# Replacements in a nanobody against a DUF4296 domain-containing protein

The target was a DUF4296 domain-containing protein from the Bacteroidota/Chlorobiota group.

Target sequence: MRIFLIIFSTLLFGCSKQKPVLSQADREFASIMVEVYLANGLANQLKNGNRDSFRNVLVYDILKNNDLDTMTFNRQIKKFEQNPEKFKLLYDTINRRLEVLRGNK

Starting nanobody, numbered sequentially along the chain: QVQLVESGGGSVQPGGSLRLSCVVSGYTSSIRIIGWFRQVPGKGLEWVSGIRVPDGTTYYADSVKGRFTISQDNAKNTVYLQMNSLKPEDTAMYYCAAITGKTGERSLPQYWGKGTQVTVSS

Folding the sequences together gives this model.
């Protein structure tokens, strides 16, 4: 009787402690998102005129360099939005990398 | 380091043409995009046109499509902006800029020329 209670408690505790992990593909996507954030910052230096058009050119270049198209990129964002725990982990990863880049100026 | 030198500016009447040149030197192998920007005194900086260096893809702001043509001559490390059907609203200081990337750093540093004046007036 006590052996079953110990095993049951261990199984319940173990299942409730499972944490999401970023795959290597997710970490690569985080790196792409860092480049996109930097590109947005660059485009925002334009006060007037074709800011959005220039932003799109920068993002297109980033995606081409990573063998992605716009449809695939947007699909990946939607996947993260549908998984809040992974999305938070991705966002924290992006912000950590951006902090390192700011400190390395 | 990347260095850019613009030339070919000047004064023309409306409907005229000019060709701007941007000569690029230094660490040119890291350049991803070369672009043209313009600034009217008292107004903000405006993007005009760009070329993606690795594959030659060209981009234009809507205000210049069909009138301006960007091209590159890799043998001369030069980017050209052919400006046709010029209008008074095209009057500005024109700057050439390069956007580069570093492996592993994922930064987008940029380099700017000093500009060349284009004036379109009767």
């Amino acid at each position: 009787m006590r052996i079953f209670l110990i095993i049951f408690s261990t199984l319940l505790f173990g299942c409730s402690k499972q944490k999401p992990v970023l795959s290597q593909a997710d970490r690569e996507f985080a790196s792409i998102m860092v480049e996109v954030y930097l590109a947005n910052g660059l485009a925002n230096q334009l006060k007037n005129g074709n800011r959005d058009s220039f932003r799109n050119v920068l993002v297109y270049d980033i995606l081409k360099n990573n063998d992605l198209d716009t449809m695939t990129f947007n699909r990946q964002i939607k996947k993260f939005e549908q998984n809040p725990e992974k999305f938070k982990l991705l966002y924290d990863t992006i912000n950590r990398r951006l902090e390192v880049l700011r400190g390395n100026k | 380091q990347v260095q850019l030198v613009e030339s070919g500016g000047g004064s023309v009447q409306p409907g005229g043409s000019l060709r701007l040149s941007c000569v690029v030197s230094g660490y040119t192998s890291s350049i991803r995009i070369i672009g043209w920007f313009r600034q009217v005194p008292g107004k903000g900086l405006e993007w005009v046109s760009g070329i993606r260096v690795p594959d030659g893809t060209t981009y234009y702001a809507d205000s210049v499509k069909g009138r301006f043509t960007i091209s590159q001559d890799n043998a001369k490390n030069t980017v050209y902006l052919q400006m046709n059907s010029l209008k008074p609203e095209d009057t500005a200081m024109y700057y050439c800029a390069a956007i580069t990337g570093k492996t592993g750093e994922r930064s987008l540093p940029q380099y700017w020329g000093k500009g060349t004046q284009v004036t379109v007036s009767s």

All structures and effects on binding were computed predictions, not measurements.

(1) I99E, in CDR3, was predicted to be strongly deleterious relative to the starting nanobody, which served as the template (the best design so far). I99 had packed against target L42 and F54, whereas the mutant could not be placed reliably on the target. The replacement probably put a charge against a hydrophobic patch, where nothing would repay the cost of stripping away its water.

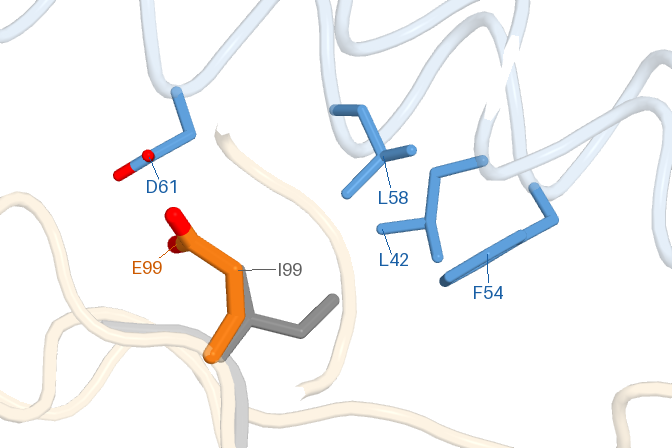
I99E laid onto the template's pose, with the old side chain in gray, the new one in orange and target L42, F54, L58 and D61 in blue. Only one of the repeated predictions is pictured each time, with dashes for its possible hydrogen bonds; the discussion ignores those that don't recur across predictions.

(2) Y59L in CDR2, combined with L108M in CDR3, was predicted to impair binding. In the template, Y59 lay against target V57 and Y60, and L108 against target L38 and A39. The mutant's binding mode was uncertain. Both positions stayed hydrophobic, which suggested that side-chain shape mattered at one or both.

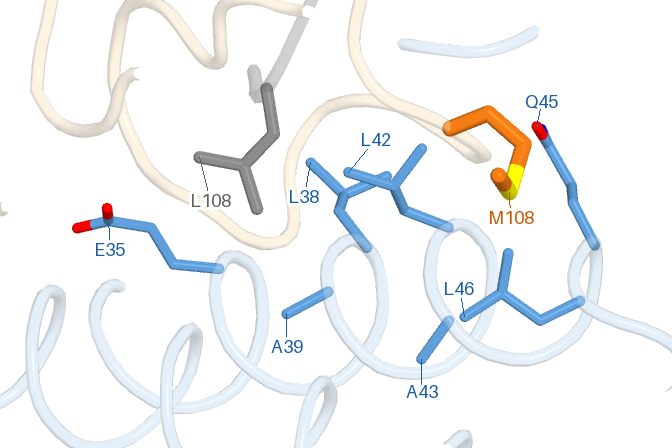
L108M overlaid on the template's pose, near target E35, L38, A39 and L42.

(3) With R32E in CDR1 and R52K in CDR2, predicted affinity was far lower. R32 had formed salt bridges with target E35 and D61, while R52 had paired with D61, packed against K64 and hydrogen-bonded to N65 of the target. No dependable complex emerged. A glutamate facing two acidic residues would probably be repelled, and lysine keeps arginine's charge without its broad hydrogen-bonding group, but the two effects were not separated.

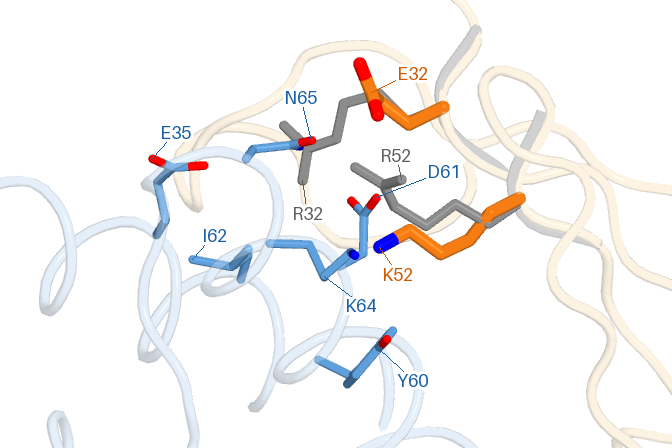
R32E and R52K laid onto the template's pose, with target E35, D61, K64 and N65.

(4) The triple mutant Y59L, I99K and L108I greatly underperformed the template in silico. All three original residues had rested on hydrophobic target side chains, and the mutant had no well-defined position. Lysine beside target L42 and F54 was a plausible cause, echoing the charge introduced in mutant 1, although the other replacements may have contributed.

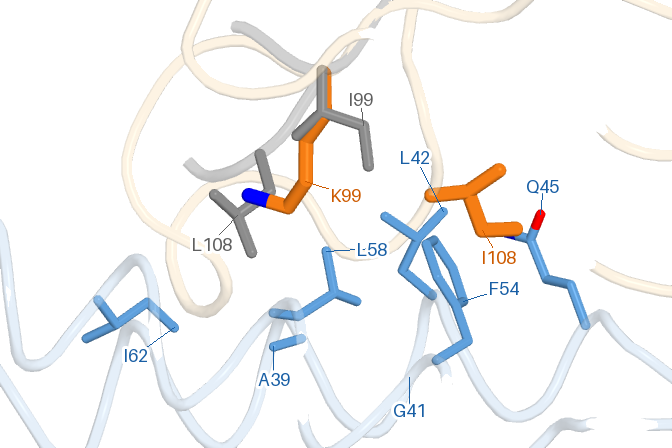
I99K and L108I superimposed on the template's pose, among target A39, L42, F54 and L58.

(5) R52W alone was expected to reduce affinity sharply. The template's arginine had engaged target D61, K64 and N65, but the tryptophan mutant could not be docked with confidence. A rigid, neutral ring cannot form the salt bridge to D61, and its bulk may also have fitted poorly.

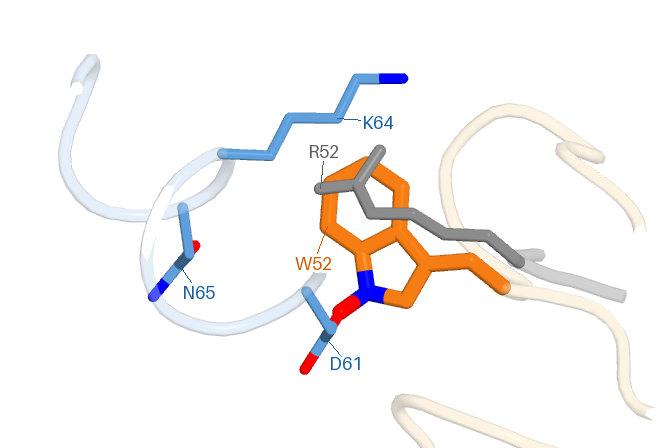
R52W with target D61, K64 and N65.

(6) Y59D with I99L was predicted to be highly deleterious. The template's contacts, from Y59 to target V57 and Y60 and from I99 to target L42 and F54, gave way to an uncertain pose. Aspartate probably suited the nonpolar surface poorly, though an effect of the altered branching at position 99 could not be excluded.

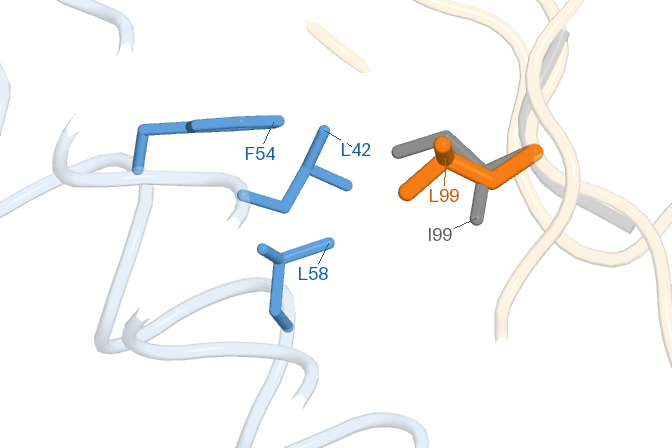
I99L laid onto the template's pose, beside target L42, F54 and L58.

(7) R52Q was predicted to impair binding severely. No reliable pose remained to show what became of the contacts with target D61, K64 and N65. Glutamine is polar and much less bulky than tryptophan, so the likeliest explanation shared with mutant 5 was loss of the positive charge facing D61. The starting nanobody remained the template.

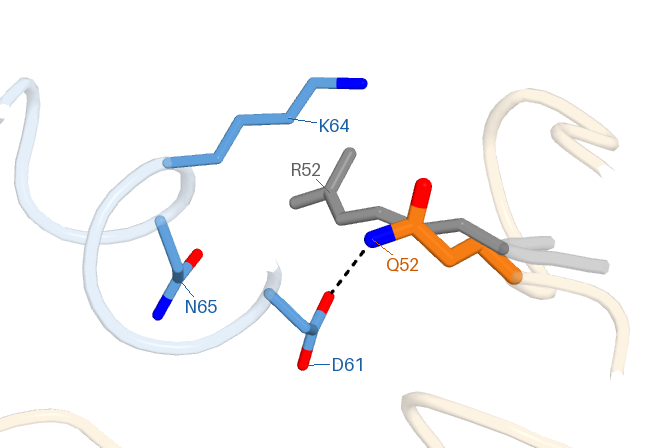
R52Q beside target D61, K64 and N65.

(8) T103K, in CDR3, was predicted to improve binding. Threonine had made no consistent contact, whereas the longer, positively charged lysine reached target D67 in a salt bridge. Nearby, binder R106 gained a salt bridge to target E28, packing against S31 and a hydrogen bond to N66. These gains apparently outweighed the loss of three contacts: binder R52 with target N65, binder D55 with target K64, and binder I99 with target F54. This mutant became the template.

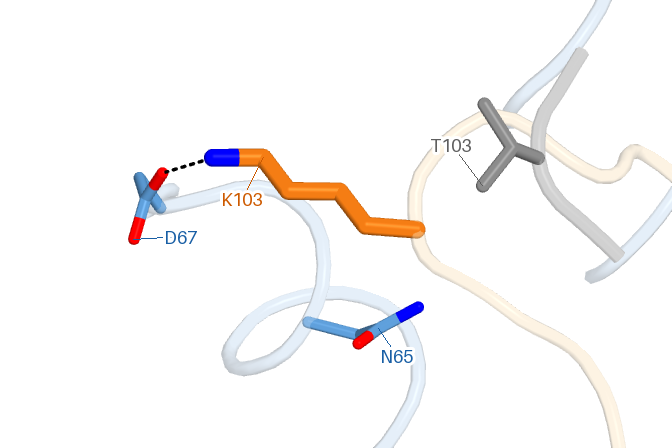
T103K with target N65 and D67, the previous binder laid onto the new pose.

(9) Y59L, K103I and R106Q together gave much lower predicted affinity than the new template. The nanobody shifted on the target. Position 103 exchanged its salt bridge to target D67 for packing against L38. Position 106 gave up its contacts with target E28, S31, E35 and N66, including two salt bridges, for a backbone hydrogen bond with target Q45. L59 still touched target V57 and also reached Y60. Removal of the two CDR3 charges was a likely cause, although no replacement was isolated.

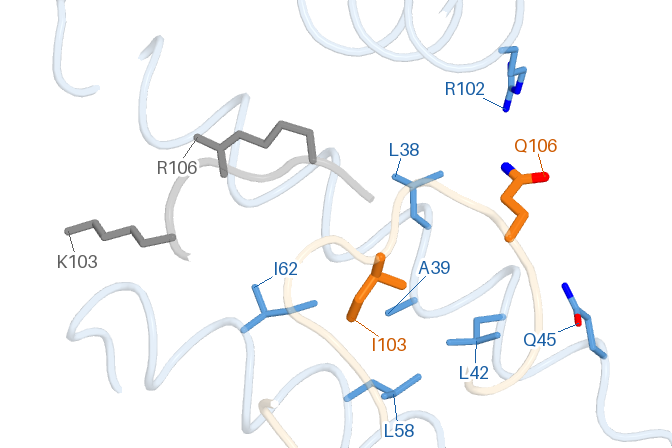
K103I and R106Q near target L38, A39, L42 and Q45, the previous binder laid onto the new pose.

(10) R32V, combined with E105D and Q110L in CDR3, was predicted to be strongly deleterious. In the template, R32 bridged target E35 and D61, binder E105 only grazed target E35, and Q110 rested on target L42. The mutant's placement was unreliable. Valine can form neither salt bridge, making R32V the leading suspect, but the other two replacements could not be cleared.

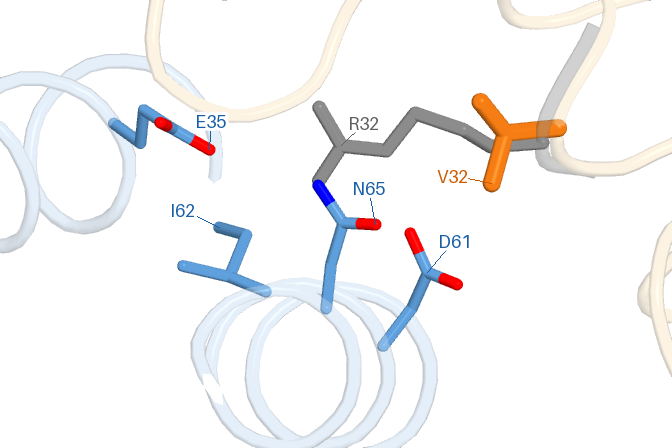
R32V with target E35, D61, I62 and N65.

(11) I99V with P109N, both in CDR3, outperformed the template in silico. I99 had by now only brushed target L42 and L58, and the smaller valine packed against both. Position 109 made no consistent contact before or after. Binder I33 gained contact with target V57, and framework E46 and W47 engaged target G49, the latter through a hydrogen bond between backbones. The salt bridge from K103 to target D67 was lost. A smaller side chain, release of proline's backbone constraint, or both may have let the nanobody seat more closely. Both replacements were carried forward.

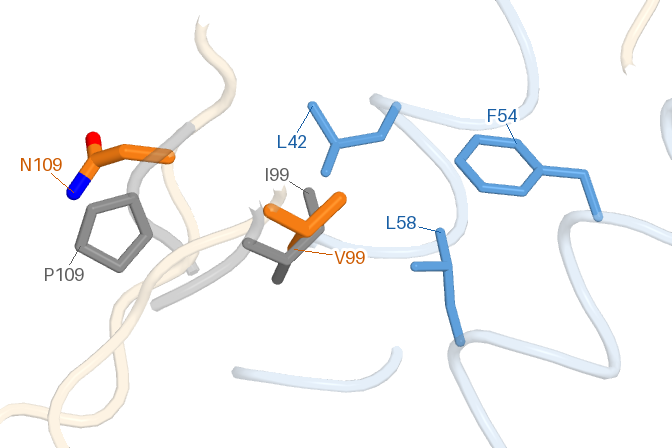
I99V and P109N, shown with target L42, F54 and L58.

(12) R32N was expected to reduce affinity greatly. Asparagine still touched target D61 and hydrogen-bonded to it, but the salt bridges to E35 and D61 disappeared, as did the framework contacts with target G49. This single replacement suggested that a short, neutral side chain could not stand in for an arginine spanning two carboxylates.

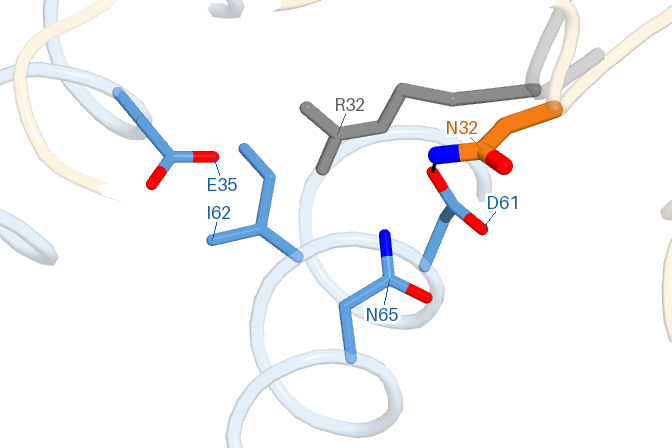
R32N near target E35, D61, I62 and N65.

(13) S107D, in CDR3, was predicted to be deleterious. Serine had made marginal contact with target E35 and L38, and aspartate only skimmed L38. Repulsion from E35 was possible, but such faint contacts did not explain the result. The template was unchanged.

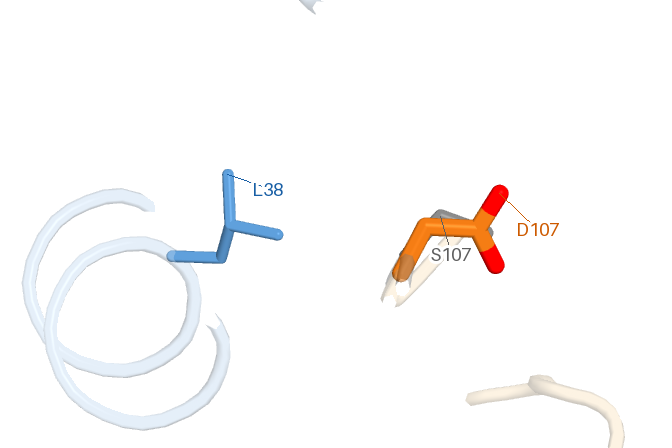
S107D beside target L38.

(14) G104A, S107D and Q110I, all in CDR3, were together expected to enhance affinity. Here D107 packed against target L101 and formed a salt bridge with target K105, which also hydrogen-bonded to binder N109. I110 kept glutamine's packing on target L42, now with a nonpolar side chain, but lost its hydrogen bond to target Q45. Position 104 had no consistent contact in either form, and V99 lost its packing on target L42. Because S107D alone had been unfavorable, one or both accompanying replacements evidently mattered, perhaps by positioning the loop so that aspartate could reach a positive partner. All three entered the template.

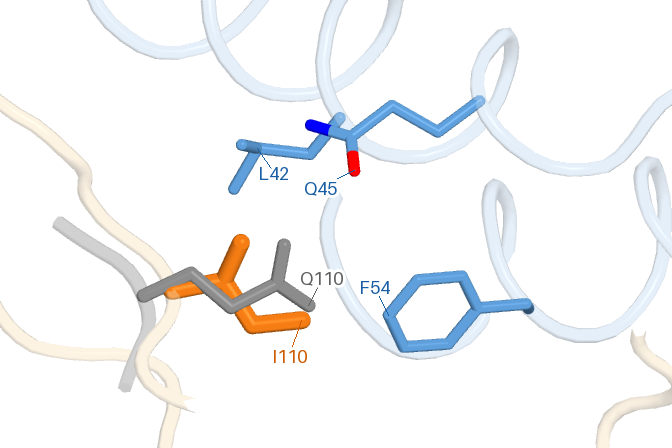
Q110I with target L42, Q45 and F54.

(15) With T57I and Y59I in CDR2, predicted affinity was lower. Binder I57 reached target Y60, where threonine had made no regular contact, and R52 also gained packing on Y60. I59 preserved the contact with target V57. However, binder I33 lost target V57 and L58, and binder E46 lost target G49. The added CDR2 packing may have come at the expense of fit elsewhere, and neither replacement was kept.

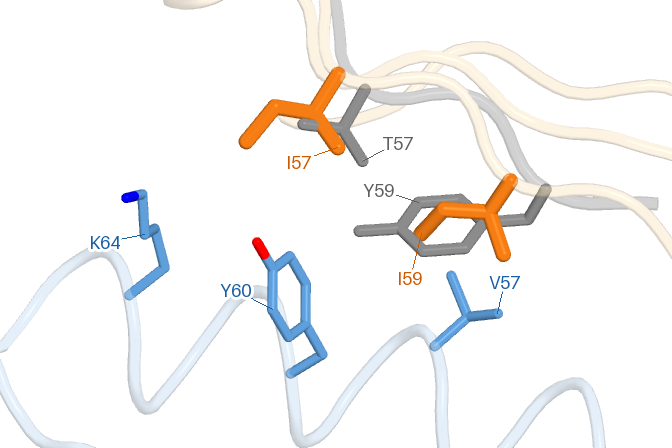
T57I and Y59I with target V57, Y60 and K64.

(16) R52H underperformed the template in silico. Histidine packed against target D61 and hydrogen-bonded to it, but lacked arginine's salt bridge and its contact with target K64. New packing of binder K103 on target N65 apparently did not compensate. Histidine is mostly uncharged at neutral pH, so the result agreed with mutants 5 and 7 in suggesting a need for positive charge here.

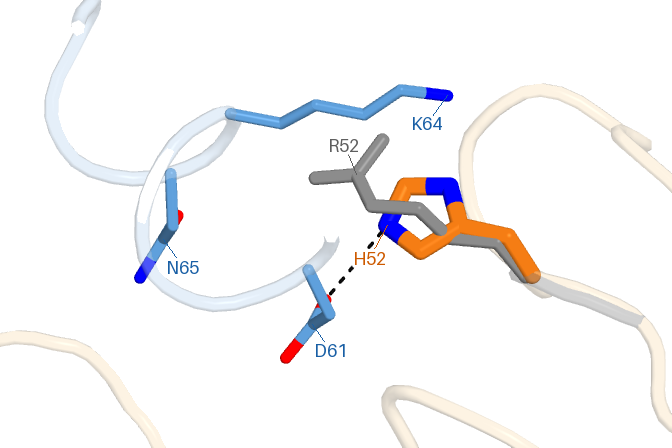
R52H near target D61, K64 and N65.

The best design overall was mutant 14, which carried I99V, T103K, G104A, S107D, P109N and Q110I. It far outperformed the starting nanobody in silico, and its interface was modelled with confidence.

Final sequence: QVQLVESGGGSVQPGGSLRLSCVVSGYTSSIRIIGWFRQVPGKGLEWVSGIRVPDGTTYYADSVKGRFTISQDNAKNTVYLQMNSLKPEDTAMYYCAAVTGKKAERDLNIYWGKGTQVTVSS

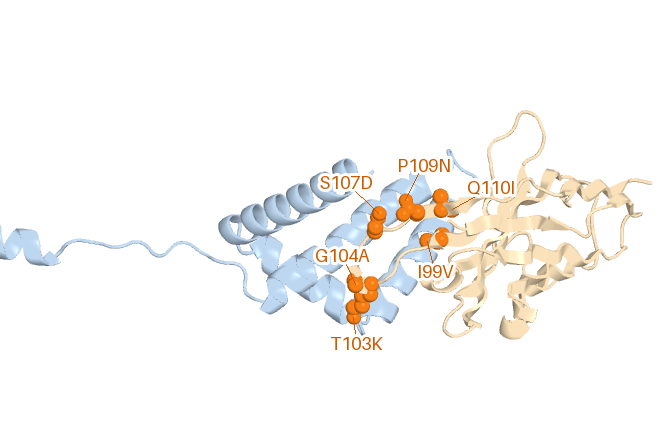
The whole final complex, with the target in pale blue, the binder in pale orange and side chains that differ from the start as orange spheres.

The predictions favored a binder that met the target's acidic residues with long, positive side chains: R32 against E35 and D61, R52 against D61, and R106 against E28 and E35. Lysine was preferred to threonine at binder position 103, although its final contact was with the backbone of target N65. An acidic residue at 107 was favored only alongside A104 and I110, where it paired with target K105.

The target's hydrophobic surface was best matched by nonpolar or aromatic binder residues: I33 on V57 and L58, Y59 on V57, V99 on L58, L108 on L38, A39 and I62, and I110 on L42. Framework F37, L45 and W47 together covered target L46, F54 and V57, but were never varied. The predictions argued against removing the arginines at 32 and 52 or placing a charge at 99. Less directly, since these changes came only in combinations, they also disfavored replacing binder Y59, R106 or L108.